Client: The target is an HMA domain-containing protein from Moraxella.

Target sequence: MSVKTLVFGIDGMTCNACVNGVTKAIMAVDGVVSCEVSLDDALATVGFDDELTNELALKQAVADAGYEVD

Starting nanobody: QVQLQESGGGLVMTGGSLRLSCAVSGRALTVAVVAWFRQAPGKEREFVSGMNWLNGRTYSADSVKDRFTISRDKTKNTVYLQMNSLKPEDTAVYYCAADSSVSEDYIDRPEDYNYWGQGTQVTVSS

Folding the sequences together gives this model.
Amino acid sequence: MSVKTLVFGIDGMTCNACVNGVTKAIMAVDGVVSCEVSLDDALATVGFDDELTNELALKQAVADAGYEVD
Amino acid sequence: QVQLQESGGGLVMTGGSLRLSCAVSGRALTVAVVAWFRQAPGKEREFVSGMNWLNGRTYSADSVKDRFTISRDKTKNTVYLQMNSLKPEDTAVYYCAADSSVSEDYIDRPEDYNYWGQGTQVTVSS
Repeated sequence: MSVKTLVFGIDGMTCNACVNGVTKAIMAVDGVVSCEVSLDDALATVGFDDELTNELALKQAVADAGYEVD
Repeated sequence: QVQLQESGGGLVMTGGSLRLSCAVSGRALTVAVVAWFRQAPGKEREFVSGMNWLNGRTYSADSVKDRFTISRDKTKNTVYLQMNSLKPEDTAVYYCAADSSVSEDYIDRPEDYNYWGQGTQVTVSS
């Protein structure tokens, strides 16, 4: 297992329900081991096994949930 | 987009000290790791010292770990490399590098860094 942590920006989060939605979308990706979403900073910090997933897949999951990845 | 600007290089005598600075701007909140690399004439770029920006953990190459210290000023988004007891073999162009992802196990591979400064020359004379 080779763990990386990725930080990326997310536009369009306006409340805690949005944070929960983004968190659920990211955690559903195989290989994610941790996820912290900051409403105030408009950031996601995601720990993941880079043998199972990658930056593109994580960002796509957020986009599929309806949020703009910066 | 993240921009990096090094400063603090120059000419110094053997045994002397220098402090390099790397100012991080642009989308600095997305930075997960910052590291210093160096390249001497005729040699490959090599890792010097780095910091996981998310947890503050630091790493240094064995050749410099007792003489160089990496540190950070969060209020200025600036990383420093304090270089003490300088030797002629420390002569190189020093580069600051950064990335939005960081490995749990290692930070010493130049290919893992997407953002690079222009470099600052350090020359150590005997």

Consultant: The structures and the effect of every mutation are computed predictions, not measurements.

Client: Numbering each chain sequentially, say whether p.Val102Ala + p.Glu104Lys in the nanobody raises binding.

Consultant: It doesn't; it lowers predicted binding sharply. In the starting binder's CDR3, Val102 and Glu104 form backbone hydrogen bonds with target Thr5 and Val3 respectively, as paired strands do, and Glu104 also rests against Val3. The variant has no reliable placement. Alanine's weaker preference for strands or the charge reversal could be responsible. The starting design remains the incumbent, the base for each variant unless it is beaten.

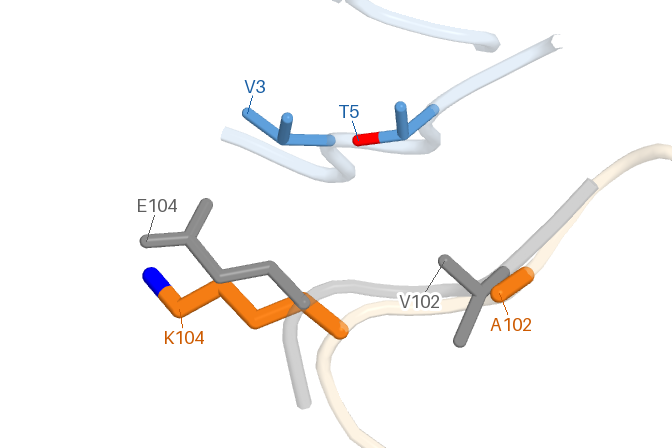
p.Val102Ala + p.Glu104Lys beside target Val3 and Thr5, with old side chains gray, new ones orange and target residues blue. In every panel, a dashed line is a polar contact in that particular model; the text counts only contacts that most of the models share.

Client: Tell me what p.Leu29Ala + p.Ser101Asp does to affinity.

Consultant: It greatly lowers predicted affinity. Binder Leu29 in CDR1 only grazes target Val7 and Leu43, while Ser101 in CDR3 sits against target Leu6. Afterwards, no convincing complex emerges. Putting a carboxylate against a hydrophobic leucine may be costly, though trimming Leu29 could also matter.

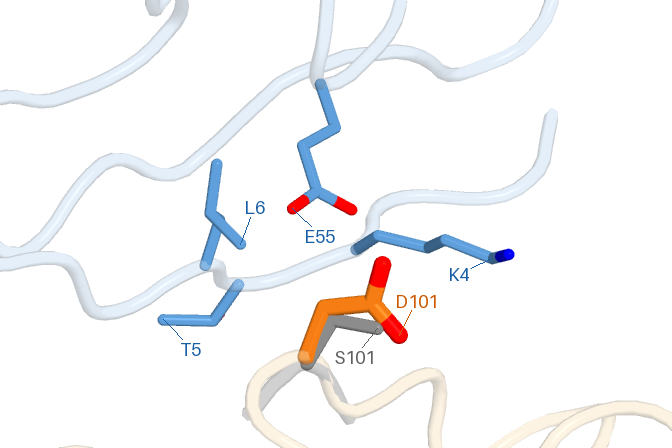
p.Ser101Asp beside target Lys4, Thr5, Leu6 and Glu55.

Client: Does p.Leu54Trp + p.Ser100Thr + p.Tyr106Arg reduce how well the binder holds on?

Consultant: Yes, the modelled hold is much reduced. In the incumbent, CDR2's Leu54 lies against target Thr5 and Val7, while in CDR3, Ser100 pairs backbones with Val7 and Tyr106 brushes target Ser2. The variant cannot be placed with confidence. Tryptophan might crowd the target strand, but its effect is not isolated.

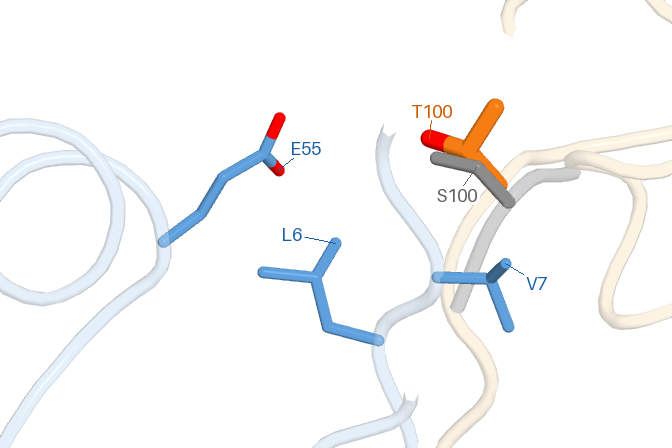
p.Ser100Thr near target Leu6, Val7 and Glu55.

Client: Label p.Leu29Phe + p.Tyr106Glu as gain, loss or neutral for binding.

Consultant: A large predicted loss. Binder Phe29 settles against target Leu43, which leucine only skimmed, and binder Ser103 gains packing with target Lys4. Glu106 gives up the tyrosine's faint touch on target Ser2. These contacts don't explain the drop; perhaps the tyrosine supports CDR3's shape.

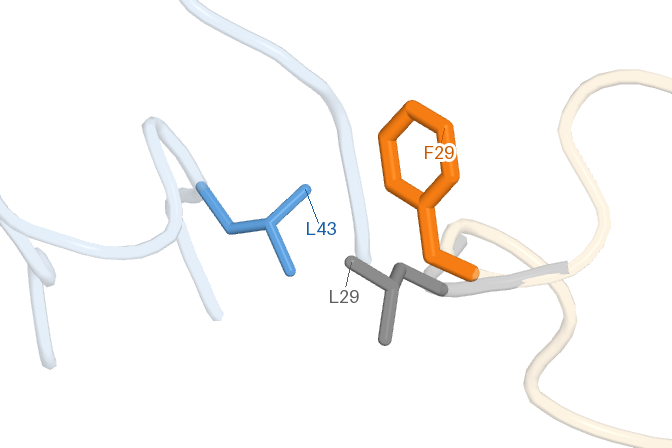
p.Leu29Phe next to target Leu43.

Client: Could p.Ser100Asn + p.Ser101Trp cost the binder some grip?

Consultant: Yes, the predicted grip loosens. Binder Asn100 keeps the backbone bond to target Val7 and adds a hydrogen bond to target Glu55, and Trp101 covers target Lys4 as well as Leu6. However, binder Glu104 loses both its backbone bond and its packing with target Val3. The bulky indole may lever that end of the pairing apart.

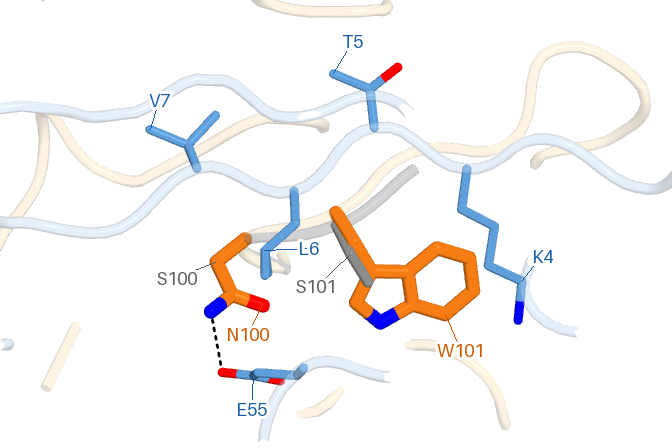
p.Ser100Asn + p.Ser101Trp facing target Lys4 through Val7 and Glu55.

Client: Does p.Ser101Arg + p.Ser103Gln reduce affinity?

Consultant: Yes, computed affinity falls steeply. Binder Arg101 still meets target Leu6. Where Ser103 of CDR3 lightly touched target Val3 and Lys4, glutamine leans on Lys4 and hydrogen-bonds to target Ser2. Yet binder Glu104 again parts from Val3, suggesting that these added contacts are a poor exchange for backbone pairing.

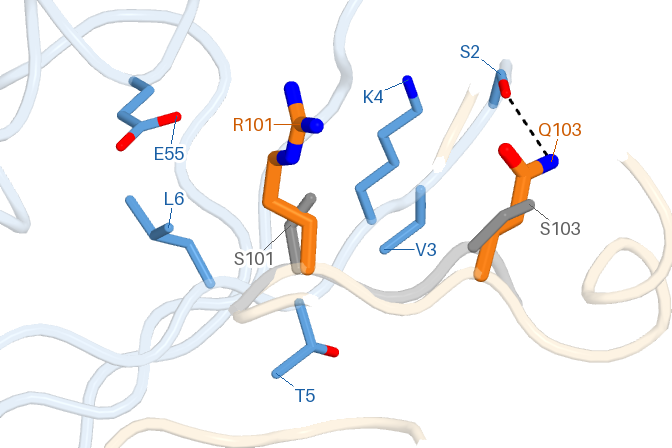
p.Ser101Arg + p.Ser103Gln alongside target Ser2 through Leu6 and Glu55.

Client: Say whether p.Ser100Asn + p.Ser101Val raises binding.

Consultant: It does in the prediction, and this becomes the incumbent. Binder Asn100 retains the backbone bond to target Val7. Val101 adds target Lys4 to the existing Leu6 contact, binder Ser103 also nestles against Lys4, and Glu104 stays paired. The earlier Asn100 variant differs only in having tryptophan at 101, so valine is the better fit there, probably because it is compact and its beta-branched shape favors strands.

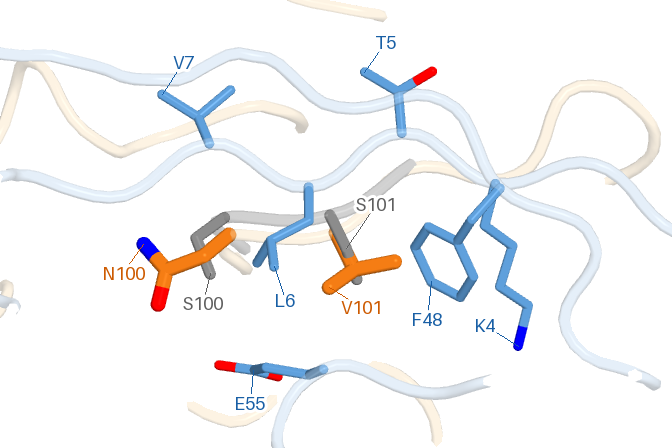
p.Ser100Asn + p.Ser101Val with target Lys4 through Val7, Phe48 and Glu55.

Client: What does p.Val101Trp + p.Tyr106Glu do to affinity?

Consultant: It lowers expected affinity considerably. Binder Trp101 reaches target Lys4 and Leu6 just as valine does, but Glu106 drops the glancing contacts with target Ser2 and Lys4. Binder Ser103 and Glu104 also let go of target Lys4 and Val3. Both new residues have appeared in less favored variants, so either could be at fault.

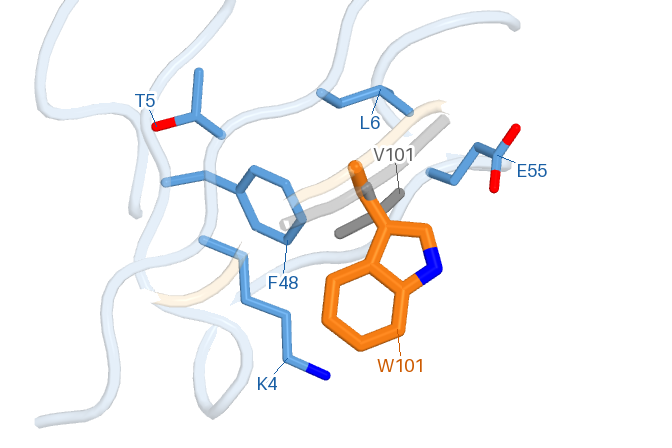
p.Val101Trp among target Lys4, Leu6, Phe48 and Glu55.

Client: Is the hold reduced by p.Asn100Met + p.Val102Ser?

Consultant: Yes, the predicted hold is far weaker. These binder positions supply the backbone bonds to target Val7 and Thr5, and the variant finds no dependable placement. Side chains can influence such bonds by shaping the backbone, so replacing valine with the more flexible serine may loosen the strand. Methionine's share is unknown.

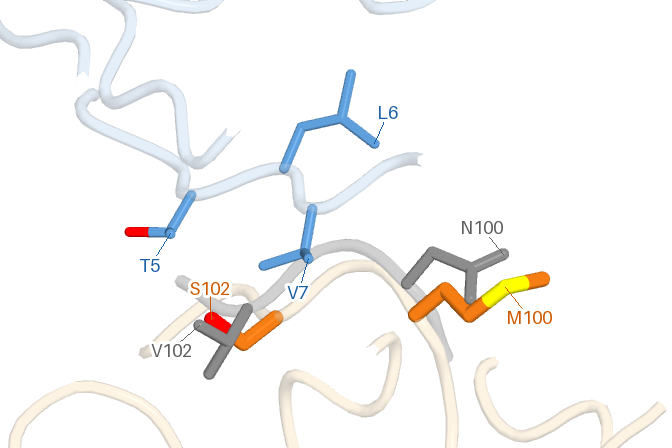
p.Asn100Met + p.Val102Ser opposite target Thr5, Leu6 and Val7.

Client: Is p.Leu54Ser + p.Val101Ala a gain, a loss or neutral?

Consultant: A heavy loss in modelled binding. Binder Ser54 no longer covers target Thr5 and Val7 as leucine did. Ala101 still touches target Lys4 and Leu6, but binder Ser103 and Glu104 come away from target Lys4 and Val3. Shrinking both side chains plausibly buries too little hydrophobic surface to steady the pairing.

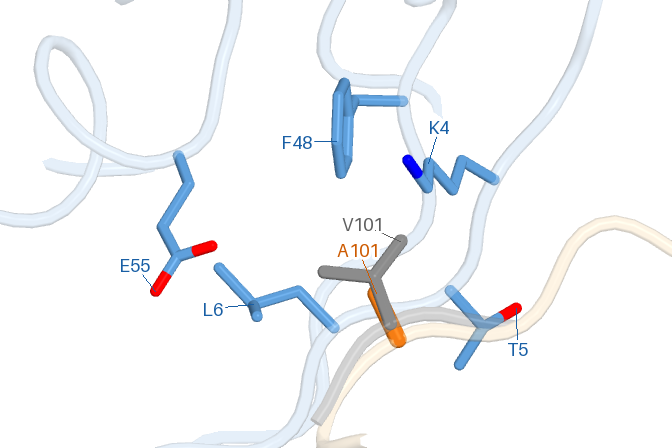
p.Val101Ala near target Lys4, Leu6, Phe48 and Glu55.

Client: Could p.Leu29Ser + p.Thr30Val + p.Asp105Thr cost some grip?

Consultant: Yes, the computed grip loosens. In CDR1, position 29 still skims target Val7 and Leu43, and position 30 still lies against target Phe8. In CDR3, Thr105 loses aspartate's slight contact with target Ser2, and Glu104 detaches from target Val3, although Asn100 gains a hydrogen bond to target Glu55. Being next to Glu104 makes the mutation at 105 a suspect, but no more.

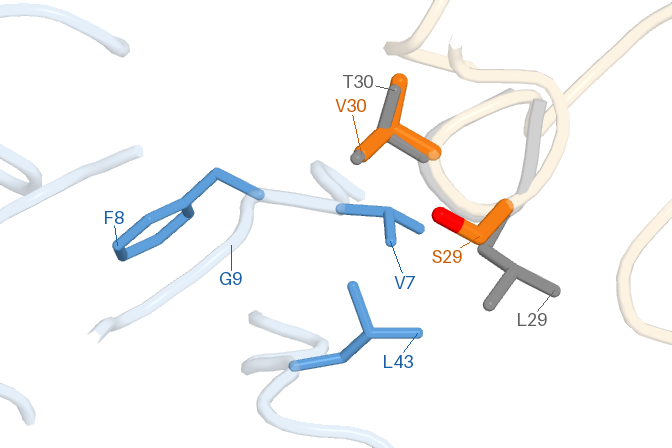
p.Leu29Ser + p.Thr30Val beside target Val7, Phe8, Gly9 and Leu43.

Client: Does p.Leu29Tyr + p.Val102Glu reduce affinity?

Consultant: Yes, it reduces predicted affinity drastically. In the incumbent, Leu29 lies at the edge of target Val7 and Leu43, and Val102 makes the central backbone bond to target Thr5. The variant yields no trustworthy complex. Alanine, serine and now glutamate at 102 share that fate, hinting that the strand depends on valine, though each comes with another mutation.

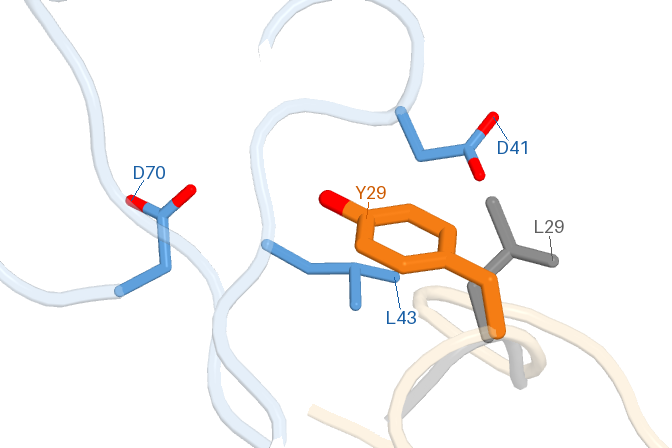
p.Leu29Tyr near target Asp41, Leu43 and Asp70.

Client: Say whether p.Leu29Ser + p.Val101Ile raises binding.

Consultant: It does raise predicted binding, and both mutations enter the incumbent. Binder Ser29 stays at the margin of target Val7 and Leu43. Ile101 keeps target Lys4 and Leu6 and extends to Phe48 and to Glu55 on a target helix. Isoleucine adds a carbon while preserving valine's branching, which likely fills this site better, though Ser29 may contribute.

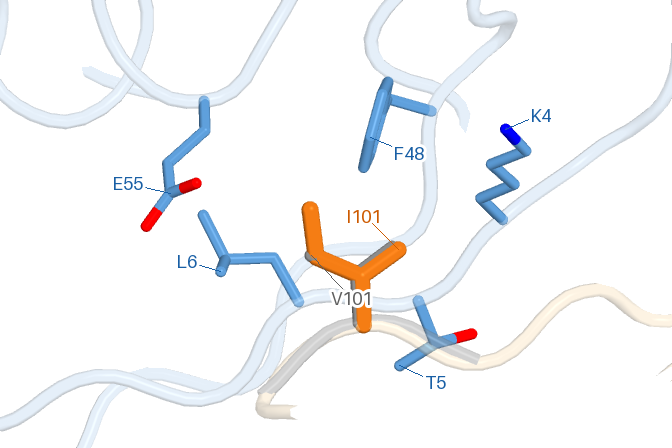
p.Val101Ile among target Lys4, Leu6, Phe48 and Glu55.

Client: Tell me what p.Leu54Val + p.Arg109Trp does to affinity.

Consultant: It lowers modelled affinity. The shorter binder Val54 keeps target Thr5 but trades Val7 for Thr45. In CDR3, Arg109 sits near the similarly charged target Lys4; tryptophan removes that repulsion but makes no lasting contact. Binder Val102 gains packing with Thr5, while Glu104 separates from target Val3. Any electrostatic relief seems outweighed by the lost contacts.

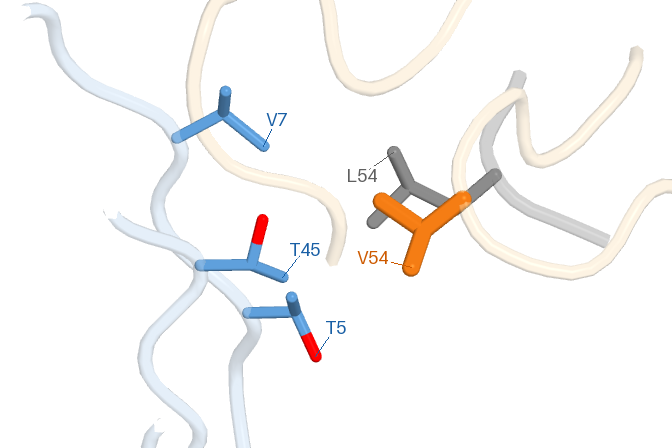
p.Leu54Val facing target Thr5, Val7 and Thr45.

Client: Does p.Ile101Trp + p.Ser103Trp + p.Glu104Tyr weaken the hold?

Consultant: Yes, the expected hold is greatly weakened. The incumbent has Ile101 tucked among target Lys4, Leu6, Phe48 and Glu55, Ser103 against target Lys4, and Glu104 paired with target Val3. With three large aromatics here, the binder's position becomes uncertain. They are probably too bulky for such a close approach between backbones.

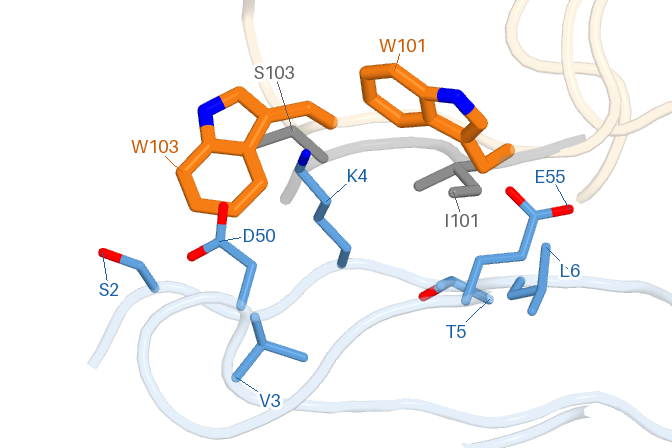
p.Ile101Trp + p.Ser103Trp beside target Ser2 through Leu6, Asp50 and Glu55.

Client: Label p.Ile101Leu + p.Tyr106Phe + p.Arg109Thr as gain, loss or neutral.

Consultant: A large computed loss. Binder Leu101 retains target Lys4, Leu6 and Phe48 but misses Glu55. Phe106 loses the light touch on target Ser2 and Lys4, Thr109 removes the positive charge near Lys4, and binder Glu104 releases target Val3. Leucine branches farther from the backbone than isoleucine and may support the strand less well, but the other mutations could also reshape the loop.

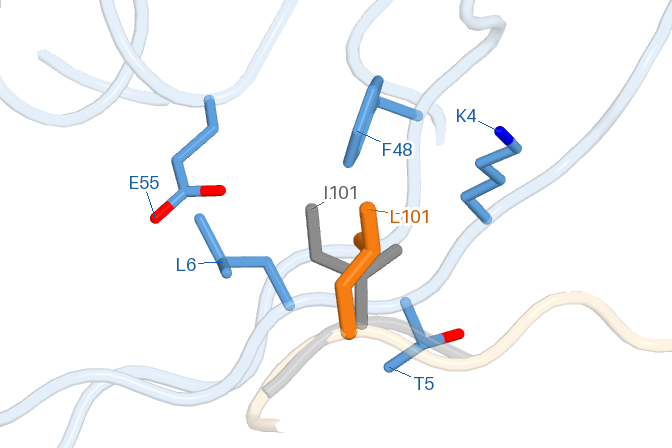
p.Ile101Leu with target Lys4, Leu6, Phe48 and Glu55.

Client: Could p.Arg27Lys + p.Thr30Val + p.Trp53Phe cost the binder some grip?

Consultant: No, the predicted grip tightens, and all three join the incumbent. In CDR1, Lys27 keeps arginine's salt bridge to target Asp70 without its packing, and Val30 covers target Val7 and Phe8 as threonine does. Neither aromatic at CDR2 position 53 consistently meets the target. Binder Asn100 gains a hydrogen bond to target Glu55. Swapping threonine's hydroxyl for a methyl may suit the hydrophobic Val7 and Phe8, but no single mutation can be credited.

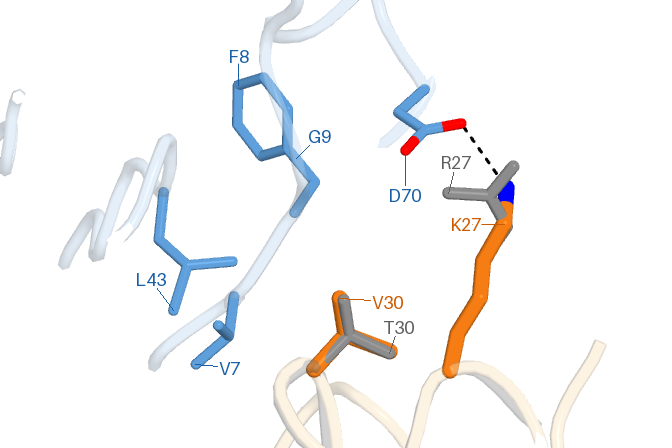
p.Arg27Lys + p.Thr30Val near target Val7, Phe8, Leu43 and Asp70.

Client: Does p.Lys27Arg + p.Ile101Leu reduce affinity?

Consultant: Yes, it reduces computed affinity. Binder Arg27 keeps the salt bridge and regains packing with target Asp70, and Asn100 adds another hydrogen bond to the backbone of target Val7. Leu101 holds target Lys4 and Leu6 but exchanges Glu55 for Phe48. Both Leu101 variants lose Glu55 and fare worse, suggesting that isoleucine's shape matters, although arginine may share the blame.

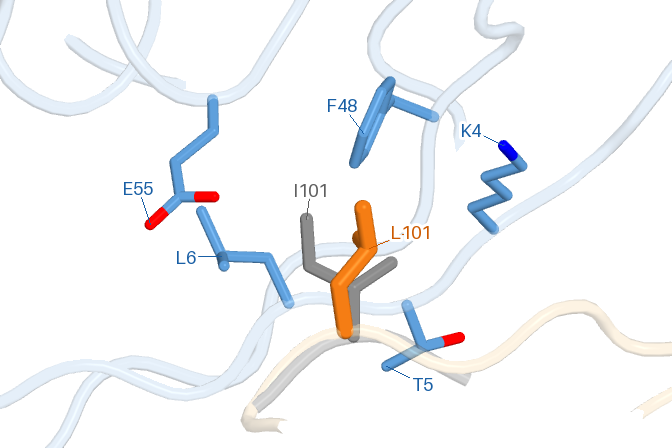
p.Ile101Leu beside target Lys4, Leu6, Phe48 and Glu55.

Client: Say whether p.Ser29Tyr + p.Val30Ala raises binding.

Consultant: It doesn't; predicted binding drops sharply. Binder Tyr29, unlike serine, rests firmly against target Leu43 and hydrogen-bonds to target Asp70, while Ile101 regains target Phe48. Ala30 keeps target Val7 but no longer reaches Phe8. Uncovering that ring may be costly, and every variant with an aromatic at 29 fares badly, so either mutation could matter.

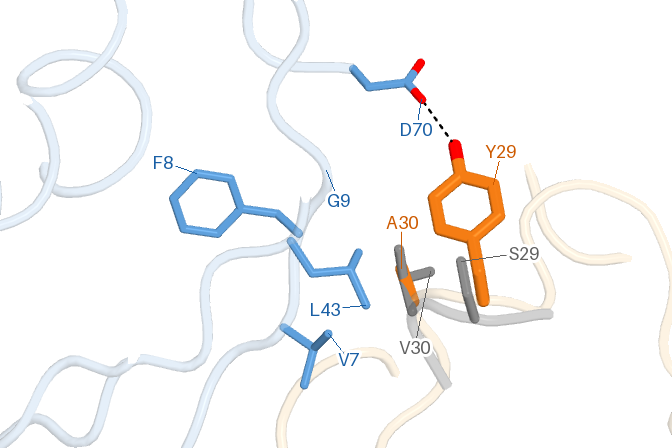
p.Ser29Tyr + p.Val30Ala alongside target Val7, Phe8, Leu43 and Asp70.

Client: Which design is best overall?

Consultant: The incumbent carrying p.Arg27Lys + p.Leu29Ser + p.Thr30Val + p.Trp53Phe + p.Ser100Asn + p.Ser101Ile. Its predicted binding is far better than the start's, and its interface is modelled with confidence.

Final nanobody: QVQLQESGGGLVMTGGSLRLSCAVSGKASVVAVVAWFRQAPGKEREFVSGMNFLNGRTYSADSVKDRFTISRDKTKNTVYLQMNSLKPEDTAVYYCAADNIVSEDYIDRPEDYNYWGQGTQVTVSS

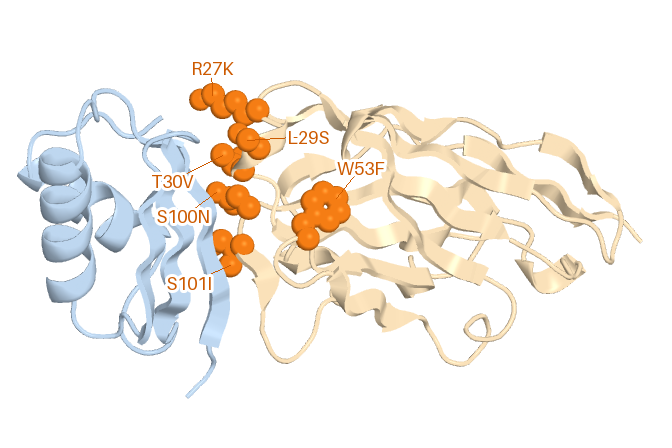
The whole final complex, with the target pale blue, the binder pale orange and side chains that differ from the start as orange spheres.

Client: What does this target want from a binder?

Consultant: The predictions favor a CDR3 that pairs with the target's first strand, through backbone bonds from binder Asn100, Val102 and Glu104 to target Val7, Thr5 and Val3. Every variant that loses the Val3 pairing fares worse, whatever it gains elsewhere. Position 101 does best with a beta-branched hydrophobic residue, ideally isoleucine, against target Lys4, Leu6 and Glu55. Around it, the favored binder has asparagine at 100 bonding to Glu55, strand-forming valine at 102 and a small serine at 103.

On the flanks, the predictions favor aliphatic binder Leu54 over target Thr5 and Val7, binder Val30 over target Val7 and Phe8, and a positive charge at 27 for target Asp70. They argue against charged or bulky residues at 101, aromatics at 29, shrinking 30 or 54, and replacing binder Val102, Glu104 or Tyr106. Because the mutations come in combinations, most of these preferences remain inferences.